Client: The target is ScpB, a subunit of the bacterial SMC-Scp complex that helps organise chromosomes, here from Desulfurobacteriaceae. The binder is an antibody Fv, a heavy-chain and a light-chain variable domain.
Target sequence: MSSVKRAVEAAVFLSQEPVSEKVLSERLGFDIEEVKKSLEELLKEYSGRGIVLKKVAGGYRFFTAPDLSDTLRSFVEDRPVKLSRHLLEVLAIIAYHQPITKKDIARIRGQNPDGAIKSLLEKGLIEVAGRANTPGRPKLYRTTDAFLYHFGLNSIKELPEISLEEDLNEQS
Starting design: VH: QVQLQQSDAELVKPGASVKISCKASGYNFNSEYIHWAKQKPEQGLEWIGYIEPVEGMTKYNEKFKGKATLTADKSSSTAYMQLNSLTSEDSAVYFCKRRGRVHWGQGTTLTVSS VL: DIQMTQSPASLSVSVGETVTITCRASENNILMFAWYQQKQGKSPQLLVYAAVIRIDGVPSRFSGSGSGTQYSLKINSLQSEDFGSYYCQHGLKGQSTFGGGTRLEIK

Predicted complex (target, then binder):
Amino acid sequence: MSSVKRAVEAAVFLSQEPVSEKVLSERLGFDIEEVKKSLEELLKEYSGRGIVLKKVAGGYRFFTAPDLSDTLRSFVEDRPVKLSRHLLEVLAIIAYHQPITKKDIARIRGQNPDGAIKSLLEKGLIEVAGRANTPGRPKLYRTTDAFLYHFGLNSIKELPEISLEEDLNEQS
Amino acid sequence: QVQLQQSDAELVKPGASVKISCKASGYNFNSEYIHWAKQKPEQGLEWIGYIEPVEGMTKYNEKFKGKATLTADKSSSTAYMQLNSLTSEDSAVYFCKRRGRVHWGQGTTLTVSS
Amino acid sequence: DIQMTQSPASLSVSVGETVTITCRASENNILMFAWYQQKQGKSPQLLVYAAVIRIDGVPSRFSGSGSGTQYSLKINSLQSEDFGSYYCQHGLKGQSTFGGGTRLEIK
Repeated sequence: MSSVKRAVEAAVFLSQEPVSEKVLSERLGFDIEEVKKSLEELLKEYSGRGIVLKKVAGGYRFFTAPDLSDTLRSFVEDRPVKLSRHLLEVLAIIAYHQPITKKDIARIRGQNPDGAIKSLLEKGLIEVAGRANTPGRPKLYRTTDAFLYHFGLNSIKELPEISLEEDLNEQS
Repeated sequence: QVQLQQSDAELVKPGASVKISCKASGYNFNSEYIHWAKQKPEQGLEWIGYIEPVEGMTKYNEKFKGKATLTADKSSSTAYMQLNSLTSEDSAVYFCKRRGRVHWGQGTTLTVSS
Repeated sequence: DIQMTQSPASLSVSVGETVTITCRASENNILMFAWYQQKQGKSPQLLVYAAVIRIDGVPSRFSGSGSGTQYSLKINSLQSEDFGSYYCQHGLKGQSTFGGGTRLEIK
């Protein structure tokens, strides 16, 4: 195992927030291509383990494996993730409409979601899933594996099917 | 416009079977699950199960396993619920619905009387 | 199996009052929790999904909340068109359970 890969692994583990390739390269003093290669190898090496490496919000972070959510539930009862009503509302809109832009979240909610999006990103419950093919190329958001763990889901497909705007718009 | 049109009210004797239909129009029948619910005045609303119309996959409330059988006919855009071995406890209004908030059938009243 | 306890079973109130309907679920699953309104002789209509999100077109006097296994629907400043029956629903892995219902009657 290379000294670069060992250092990248440790730095991502040490960070409680997603860490970008650029930040890893600059802060550790390694060539960006060596950092990228190390991250690719780590992604593969951690697949199928009790902790997994994931790319979220343009950075990398370790999570517990989502298929362990039931097993780990009683262990984490002493440290619950607290979500305000404000955060729950934005999270629910993202979960049911993903991938979704900030503009569309705001339209559905009727309020500015910036603070909630920032907090949900920091908590690792949502991630940037890409950018829309519309002017300005706004970010698209989706839920993460940590979201599945928090709500005791094995897959996003376990959410109930609800069509909200389609039902309203299709009454004609 | 989306509509779920259910078959007419039924009066049947104990021990019989009945098949209630739910004809969908105004949307792609294949794109959505059809759910069924039972309502009695004193017991409120009970979920029976759903059918996925493309592959025919079903899921049932345990209370209704063996009582209800859900099927779908894609060519006629119609879902069906068969209720077997009827007793007076099966007397109720039965609804079909697609997903979402606004598209329930009008209800089918079943009366089981000796 | 999901167990649902909805209370009260019936409630008689005047226009302008504030009412609260509660459901206790055996499972903590706020994202899969919904509230329905059913007017006399009509099919149920969804009011709130994910315990807290009001459907477009539902008046702002309706609000949902949930914490753990307890969920509430609050109606502020009750209007005459709000009478009818209310049901909570919990859905998990394609399974669904309704609460026993609350009949809301206008004095």
How does the starting design sit on the target?

Consultant: Residues are numbered straight along each chain as shown, not by an antibody scheme. The structures and the verdicts on binding are all computed, not measured, so whether any of these designs really binds is unknown.

In the model, the light-chain does most of the work, against target helices with a greasy face. Light-chain Leu31, in CDR-L1, sits among target Ala92, Phe147, Phe151 and Leu159, and its backbone hydrogen-bonds to target Tyr96. Light-chain Ile30 lies on target Leu88, and Met32 covers target Glu158, Leu159 and Pro160. Framework Tyr49 rests on target Tyr96 and Ile162. In CDR-L2, Val52 meets target Glu89, while Ile53 meets target Ala92 and Ile93. The heavy-chain contributes CDR-H3 arginines: Arg99 lies against target Glu161, and the side chain of Arg101 hydrogen-bonds to the backbone of target Leu164.

Client: The first candidate carries the light-chain mutation G91V, in CDR-L3. What does a side chain do there?

Consultant: Predicted affinity is essentially unchanged, so the starting design remains the best design so far. Gly91 has no steady target contact; Val91 reaches target Pro160. As the pose shifts, though, light-chain Ile53 leaves target Ala92 and Gly64 loses its backbone hydrogen bond to target Arg85. The new greasy contact is probably offset by those losses.

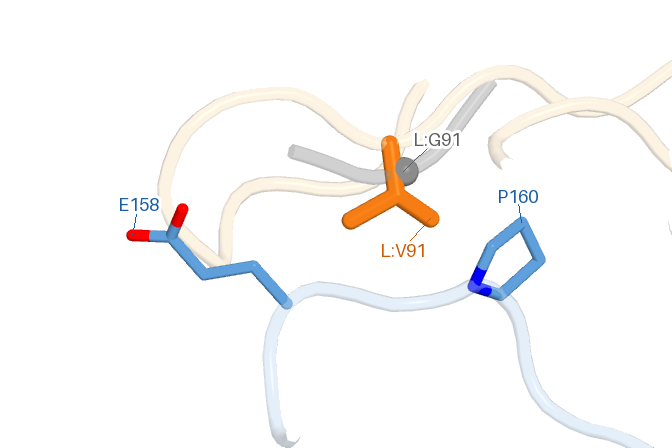
Light-chain G91V near target Glu158 and Pro160, with the old side chain gray, the new one orange and the target's residues blue. Dashes in these pictures mark polar contacts in a single prediction; the text goes by what most predictions agree on, which may be fewer bonds.

Client: Next is light-chain V52L, in CDR-L2, where valine touches target Glu89. What does the slightly longer side chain do?

Consultant: The modelled interface improves, and V52L is carried forward. Leu52 keeps target Glu89 and adds target Leu88, a natural partner for a larger greasy side chain, which may explain the gain. The surroundings also rearrange: heavy-chain Arg101 now touches target Pro160, and light-chain Ile53 trades target Ala92 for Glu89. Light-chain Ile30 gives up target Leu88.

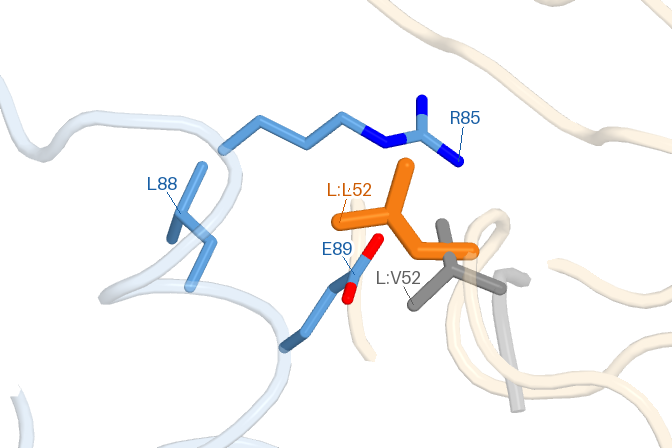
Light-chain V52L beside target Arg85, Leu88 and Glu89.

Client: The third candidate pairs heavy-chain E32L, in CDR-H1, with light-chain Y49Q, in the framework. How does it fare?

Consultant: It is predicted to destabilize the complex, and the best design so far stays as it was. Heavy-chain Glu32 only grazes target Ser163, and Leu32 touches nothing steadily. Light-chain Tyr49 has more to lose: it rests on target Tyr96 and Ile162 and hydrogen-bonds to target His97. Gln49 keeps Tyr96 and hydrogen-bonds to the backbone of target Glu161, but loses the other two. A new salt bridge from heavy-chain Lys97 to target Glu161 does not rescue the result. Losing the aromatic ring may hurt, but the pairing leaves each mutation's share unknown.

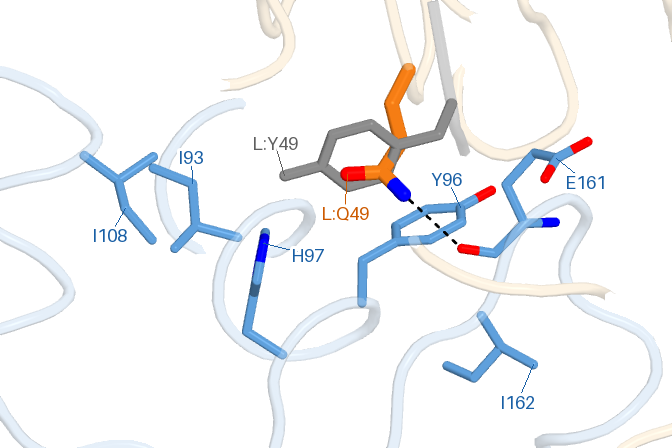
Light-chain Y49Q among target Ile93, Tyr96, His97, Ile108, Glu161 and Ile162.

Client: What about light-chain I30G, which strips the side chain from a CDR-L1 position?

Consultant: Predicted affinity decreases, so isoleucine stays. In the best design so far, Ile30 makes only slight contact with target Phe151, and Gly30 makes none. Heavy-chain Arg101 also leaves target Pro160, and light-chain Ile53 leaves target Glu89, though light-chain Leu52 picks up target Arg85. The direct loss is small; glycine's extra flexibility may unsettle the loop, but the contacts alone don't prove it.

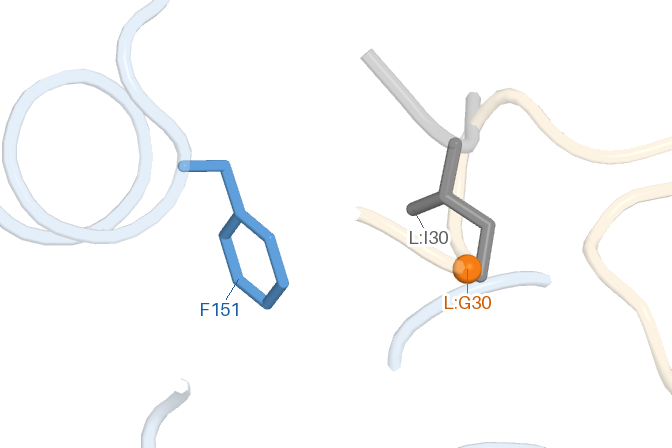
Light-chain I30G near target Phe151.

Client: Back to light-chain position 49, now with Y49W. Does a different aromatic residue suit it?

Consultant: The modelled interface deteriorates sharply, and Tyr49 is retained. The prediction no longer settles on a trustworthy arrangement, so Trp49's contacts can't be read. Tyr49 fits against target Tyr96 and Ile162 while bonding to target His97. Tryptophan is bulkier and lacks tyrosine's hydroxyl, so being aromatic is probably not enough here.

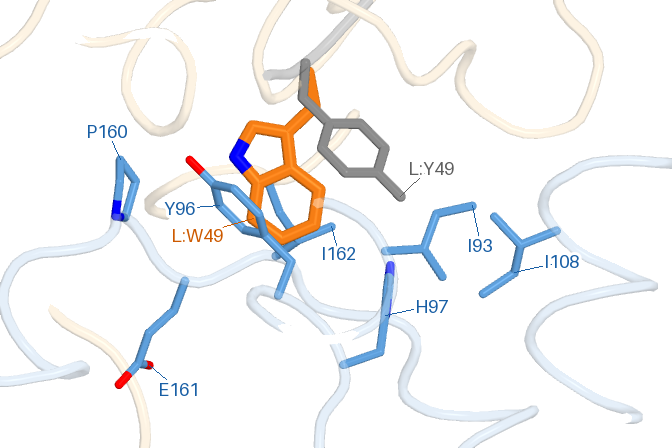
Light-chain Y49W, laid onto the earlier design's pose, with target Ile93, Tyr96, His97, Ile108, Pro160, Glu161 and Ile162.

Client: The next candidate changes two CDR-L1 neighbours together, light-chain I30L and L31V. What happens?

Consultant: The pair is predicted to weaken binding, and neither mutation is kept. Leu30 gains target Leu88. Val31 keeps target Ala92 and Phe151 and the backbone hydrogen bond to Tyr96, but loses Phe147 and Leu159. Heavy-chain Tyr33 finds target Lys157 and Glu158, yet light-chain Leu52 loses target Leu88. Valine may be too short to fill the pocket Leu31 occupies, though the two mutations aren't separated.

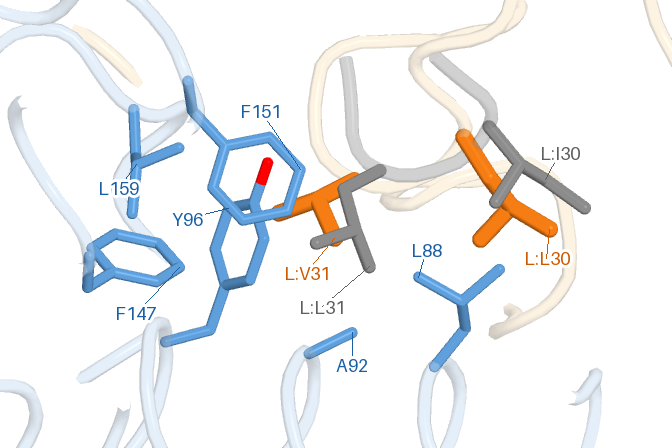
Light-chain I30L and L31V with target Leu88, Ala92, Tyr96, Phe147, Phe151 and Leu159.

Client: Now heavy-chain E32D, a one-carbon trim in CDR-H1 that keeps the negative charge. Does it matter?

Consultant: Predicted affinity increases, and E32D joins the best design so far. The contacts don't explain why: Glu32 only brushes target Ser163, and Asp32 has no steady partner. The pose does shift, so the benefit may be indirect.

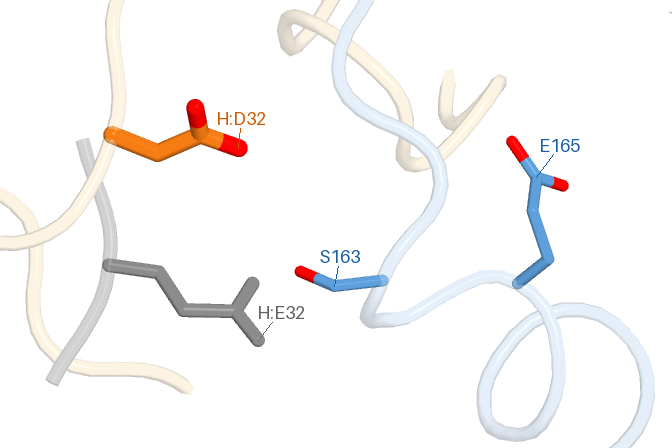
Heavy-chain E32D near target Ser163 and Glu165.

Client: Light-chain N29Y puts a large aromatic residue in CDR-L1. How does it compare?

Consultant: The candidate falls behind, with weaker predicted binding, so Asn29 stays. The Asn29 side chain hydrogen-bonds to the backbone of target Phe151. Tyr29 gives that up and lies against target Arg73 instead, while light-chain Met32 gains target Leu153. A small polar side chain probably suits this spot better than a bulky ring.

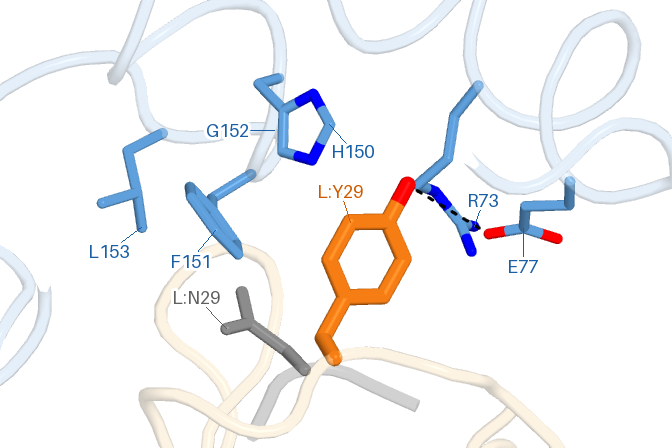
Light-chain N29Y with target Arg73, Glu77, His150, Phe151, Gly152 and Leu153.

Client: Then heavy-chain V102P, in CDR-H3, together with light-chain M32L, in CDR-L1?

Consultant: The modelled interface holds about level, and neither mutation is carried forward. Heavy-chain position 102 has no steady target contact before or after. Light-chain Met32 covers target Glu158, Leu159 and Pro160, whereas Leu32 keeps only Leu159. Heavy-chain Arg99 gains target Pro160, which may make up for part of that.

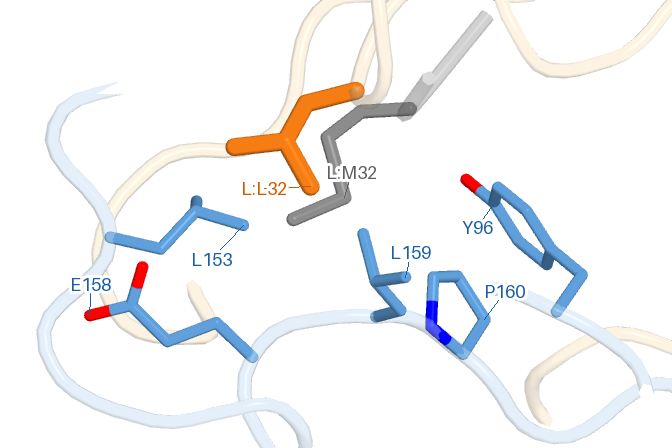
Light-chain M32L near target Tyr96, Leu153, Glu158, Leu159 and Pro160.

Client: The next candidate combines heavy-chain G100T, in CDR-H3, with light-chain L52K, in CDR-L2. What is the verdict?

Consultant: The pair is predicted to destabilize the complex severely, and the best design so far is unchanged. No reliable arrangement emerges, so the new contacts are unknown. Beforehand, Gly100 barely meets target Glu161, while Leu52 lies on target Leu88 and Glu89. Lysine's charge is a poor match for Leu88, but the added threonine could equally be to blame.

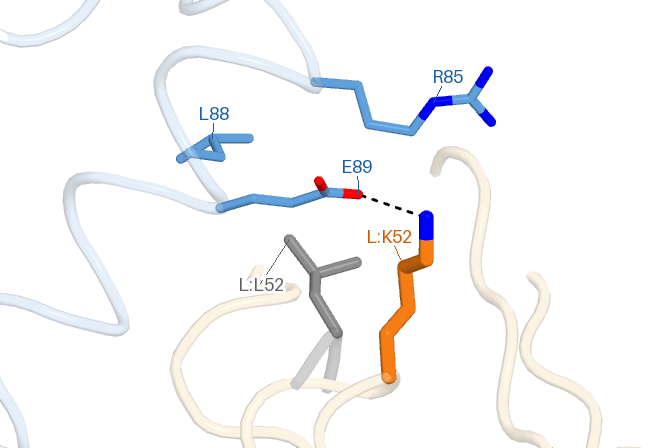
Light-chain L52K beside target Arg85, Leu88 and Glu89.

Client: Light-chain I53K tests lysine one position along, on its own. Does the nearby target Glu89 welcome it?

Consultant: Apparently not: predicted affinity drops steeply, and Ile53 remains. Once more the model gives no dependable placement. Ile53 touches both target Glu89 and Ile93, and a charged side chain probably sacrifices the greasy half of that contact, whatever Glu89 might offer.

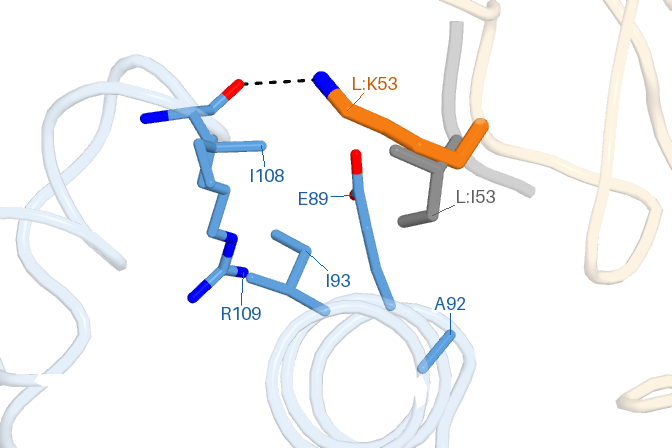
Light-chain I53K with target Glu89, Ala92, Ile93, Ile108 and Arg109.

Client: Light-chain M32L returns, this time with light-chain G94F in CDR-L3. What does this pairing do?

Consultant: It is predicted to stabilize the complex, and both mutations are carried forward. Leu32 again narrows its contact to target Leu159. Gly94 has no steady contact, whereas Phe94 covers target Lys157 and Glu158. Heavy-chain Arg99 moves from target Glu161 to Pro160. The broad new aromatic surface may be what helps, since M32L brought no gain alongside V102P, but G94F is never tested alone.

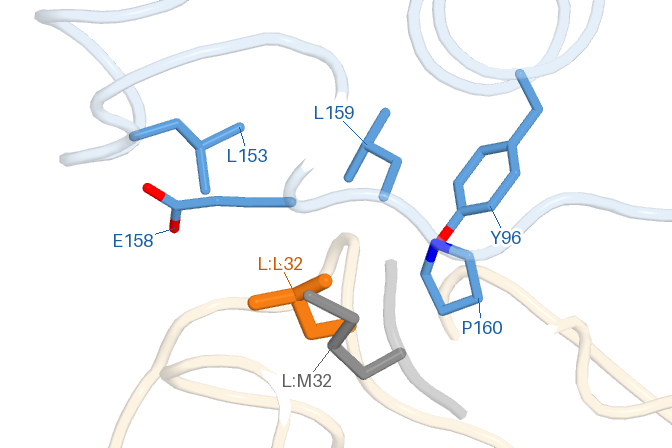
Light-chain M32L near target Tyr96, Leu153, Glu158, Leu159 and Pro160.

Client: Light-chain D56K reverses a charge in CDR-L2. How does that play out?

Consultant: The modelled interface improves again, and D56K is carried forward. Asp56 has no steady contact; Lys56 lies along target Glu166, Asp167 and Leu168. Light-chain Tyr49 also gains a hydrogen bond to target Asp167, while Ala50 leaves target Tyr96. Positive charge beside an acidic patch is the likely reason.

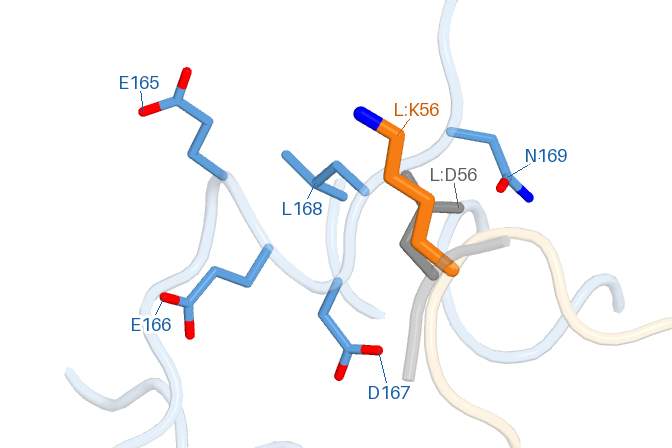
Light-chain D56K with target Glu165, Glu166, Asp167, Leu168 and Asn169.

Client: And light-chain L32I with I55S, one in CDR-L1 and one in CDR-L2?

Consultant: Predicted affinity falls heavily, and neither mutation is kept. Leu32 sits on target Leu159; Ile32 only grazes it, along with Tyr96 and Pro160. Ile55 touches target Asp167, and Ser55 loses it. In the heavy-chain, Arg98 yields its salt bridge with target Glu161 to Arg99, which drops its hydrogen bonds to the backbone of target Lys157 and Glu158. Weaker greasy contact may contribute, but the two mutations can't be separated.

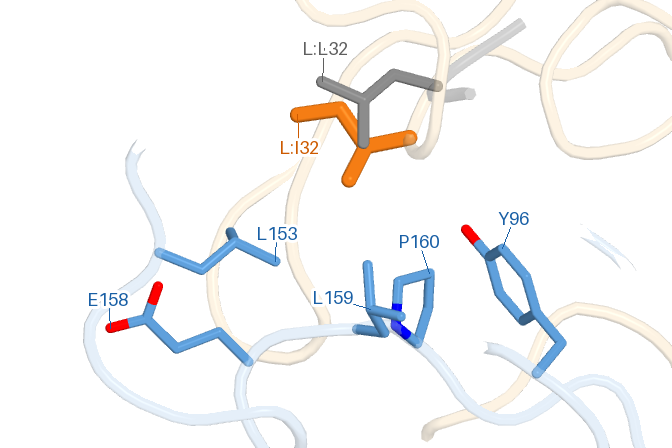
Light-chain L32I near target Tyr96, Leu153, Glu158, Leu159 and Pro160.

Client: Which design stands as the overall best?

Consultant: The one carrying heavy-chain E32D and light-chain V52L, M32L, G94F and D56K. Its predicted binding is far better than the starting design's, and its modelled interface is confident.
Final design: VH: QVQLQQSDAELVKPGASVKISCKASGYNFNSDYIHWAKQKPEQGLEWIGYIEPVEGMTKYNEKFKGKATLTADKSSSTAYMQLNSLTSEDSAVYFCKRRGRVHWGQGTTLTVSS VL: DIQMTQSPASLSVSVGETVTITCRASENNILLFAWYQQKQGKSPQLLVYAALIRIKGVPSRFSGSGSGTQYSLKINSLQSEDFGSYYCQHGLKFQSTFGGGTRLEIK

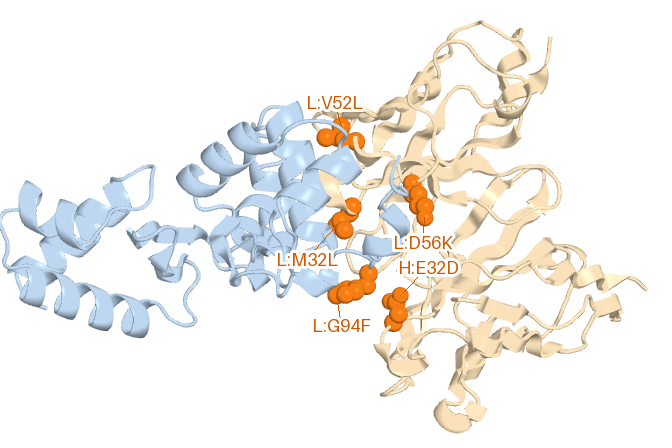
The whole final complex, target pale blue and binder pale orange, with the side chains that differ from the start as orange spheres.

Client: So what does this target want from a binder?

Consultant: The predictions favor a greasy light-chain core with charge placed around its edge. Leucine at light-chain 31 fills the pocket formed by target Ala92, Phe147, Phe151 and Leu159. Light-chain 52 favors leucine over valine, and 53 needs to stay greasy, since lysine there is strongly disfavored. Light-chain 49 wants tyrosine specifically; tryptophan fails alone, and glutamine fails in a pair. Asparagine at 29 is worth keeping for its hydrogen bond, and isoleucine at 30 beats glycine.

Around that core, lysine at light-chain 56 suits the acidic stretch at target Glu166 and Asp167. Phenylalanine at 94 looks useful over target Lys157 and Glu158, and leucine at 32 is acceptable, but those two arrive together. In the heavy-chain, Arg98 and Arg99 engage target Glu161 and the backbone of Lys157 and Glu158, though neither is mutated here. Aspartate at heavy-chain 32 is favored over glutamate for no clear reason, and it still sits near the like-charged Glu161.

What to avoid is lysine against the greasy helix face, oversized rings at light-chain 29 or 49, and judging a mutation by its new contact alone, because the pose often shifts and gives up others.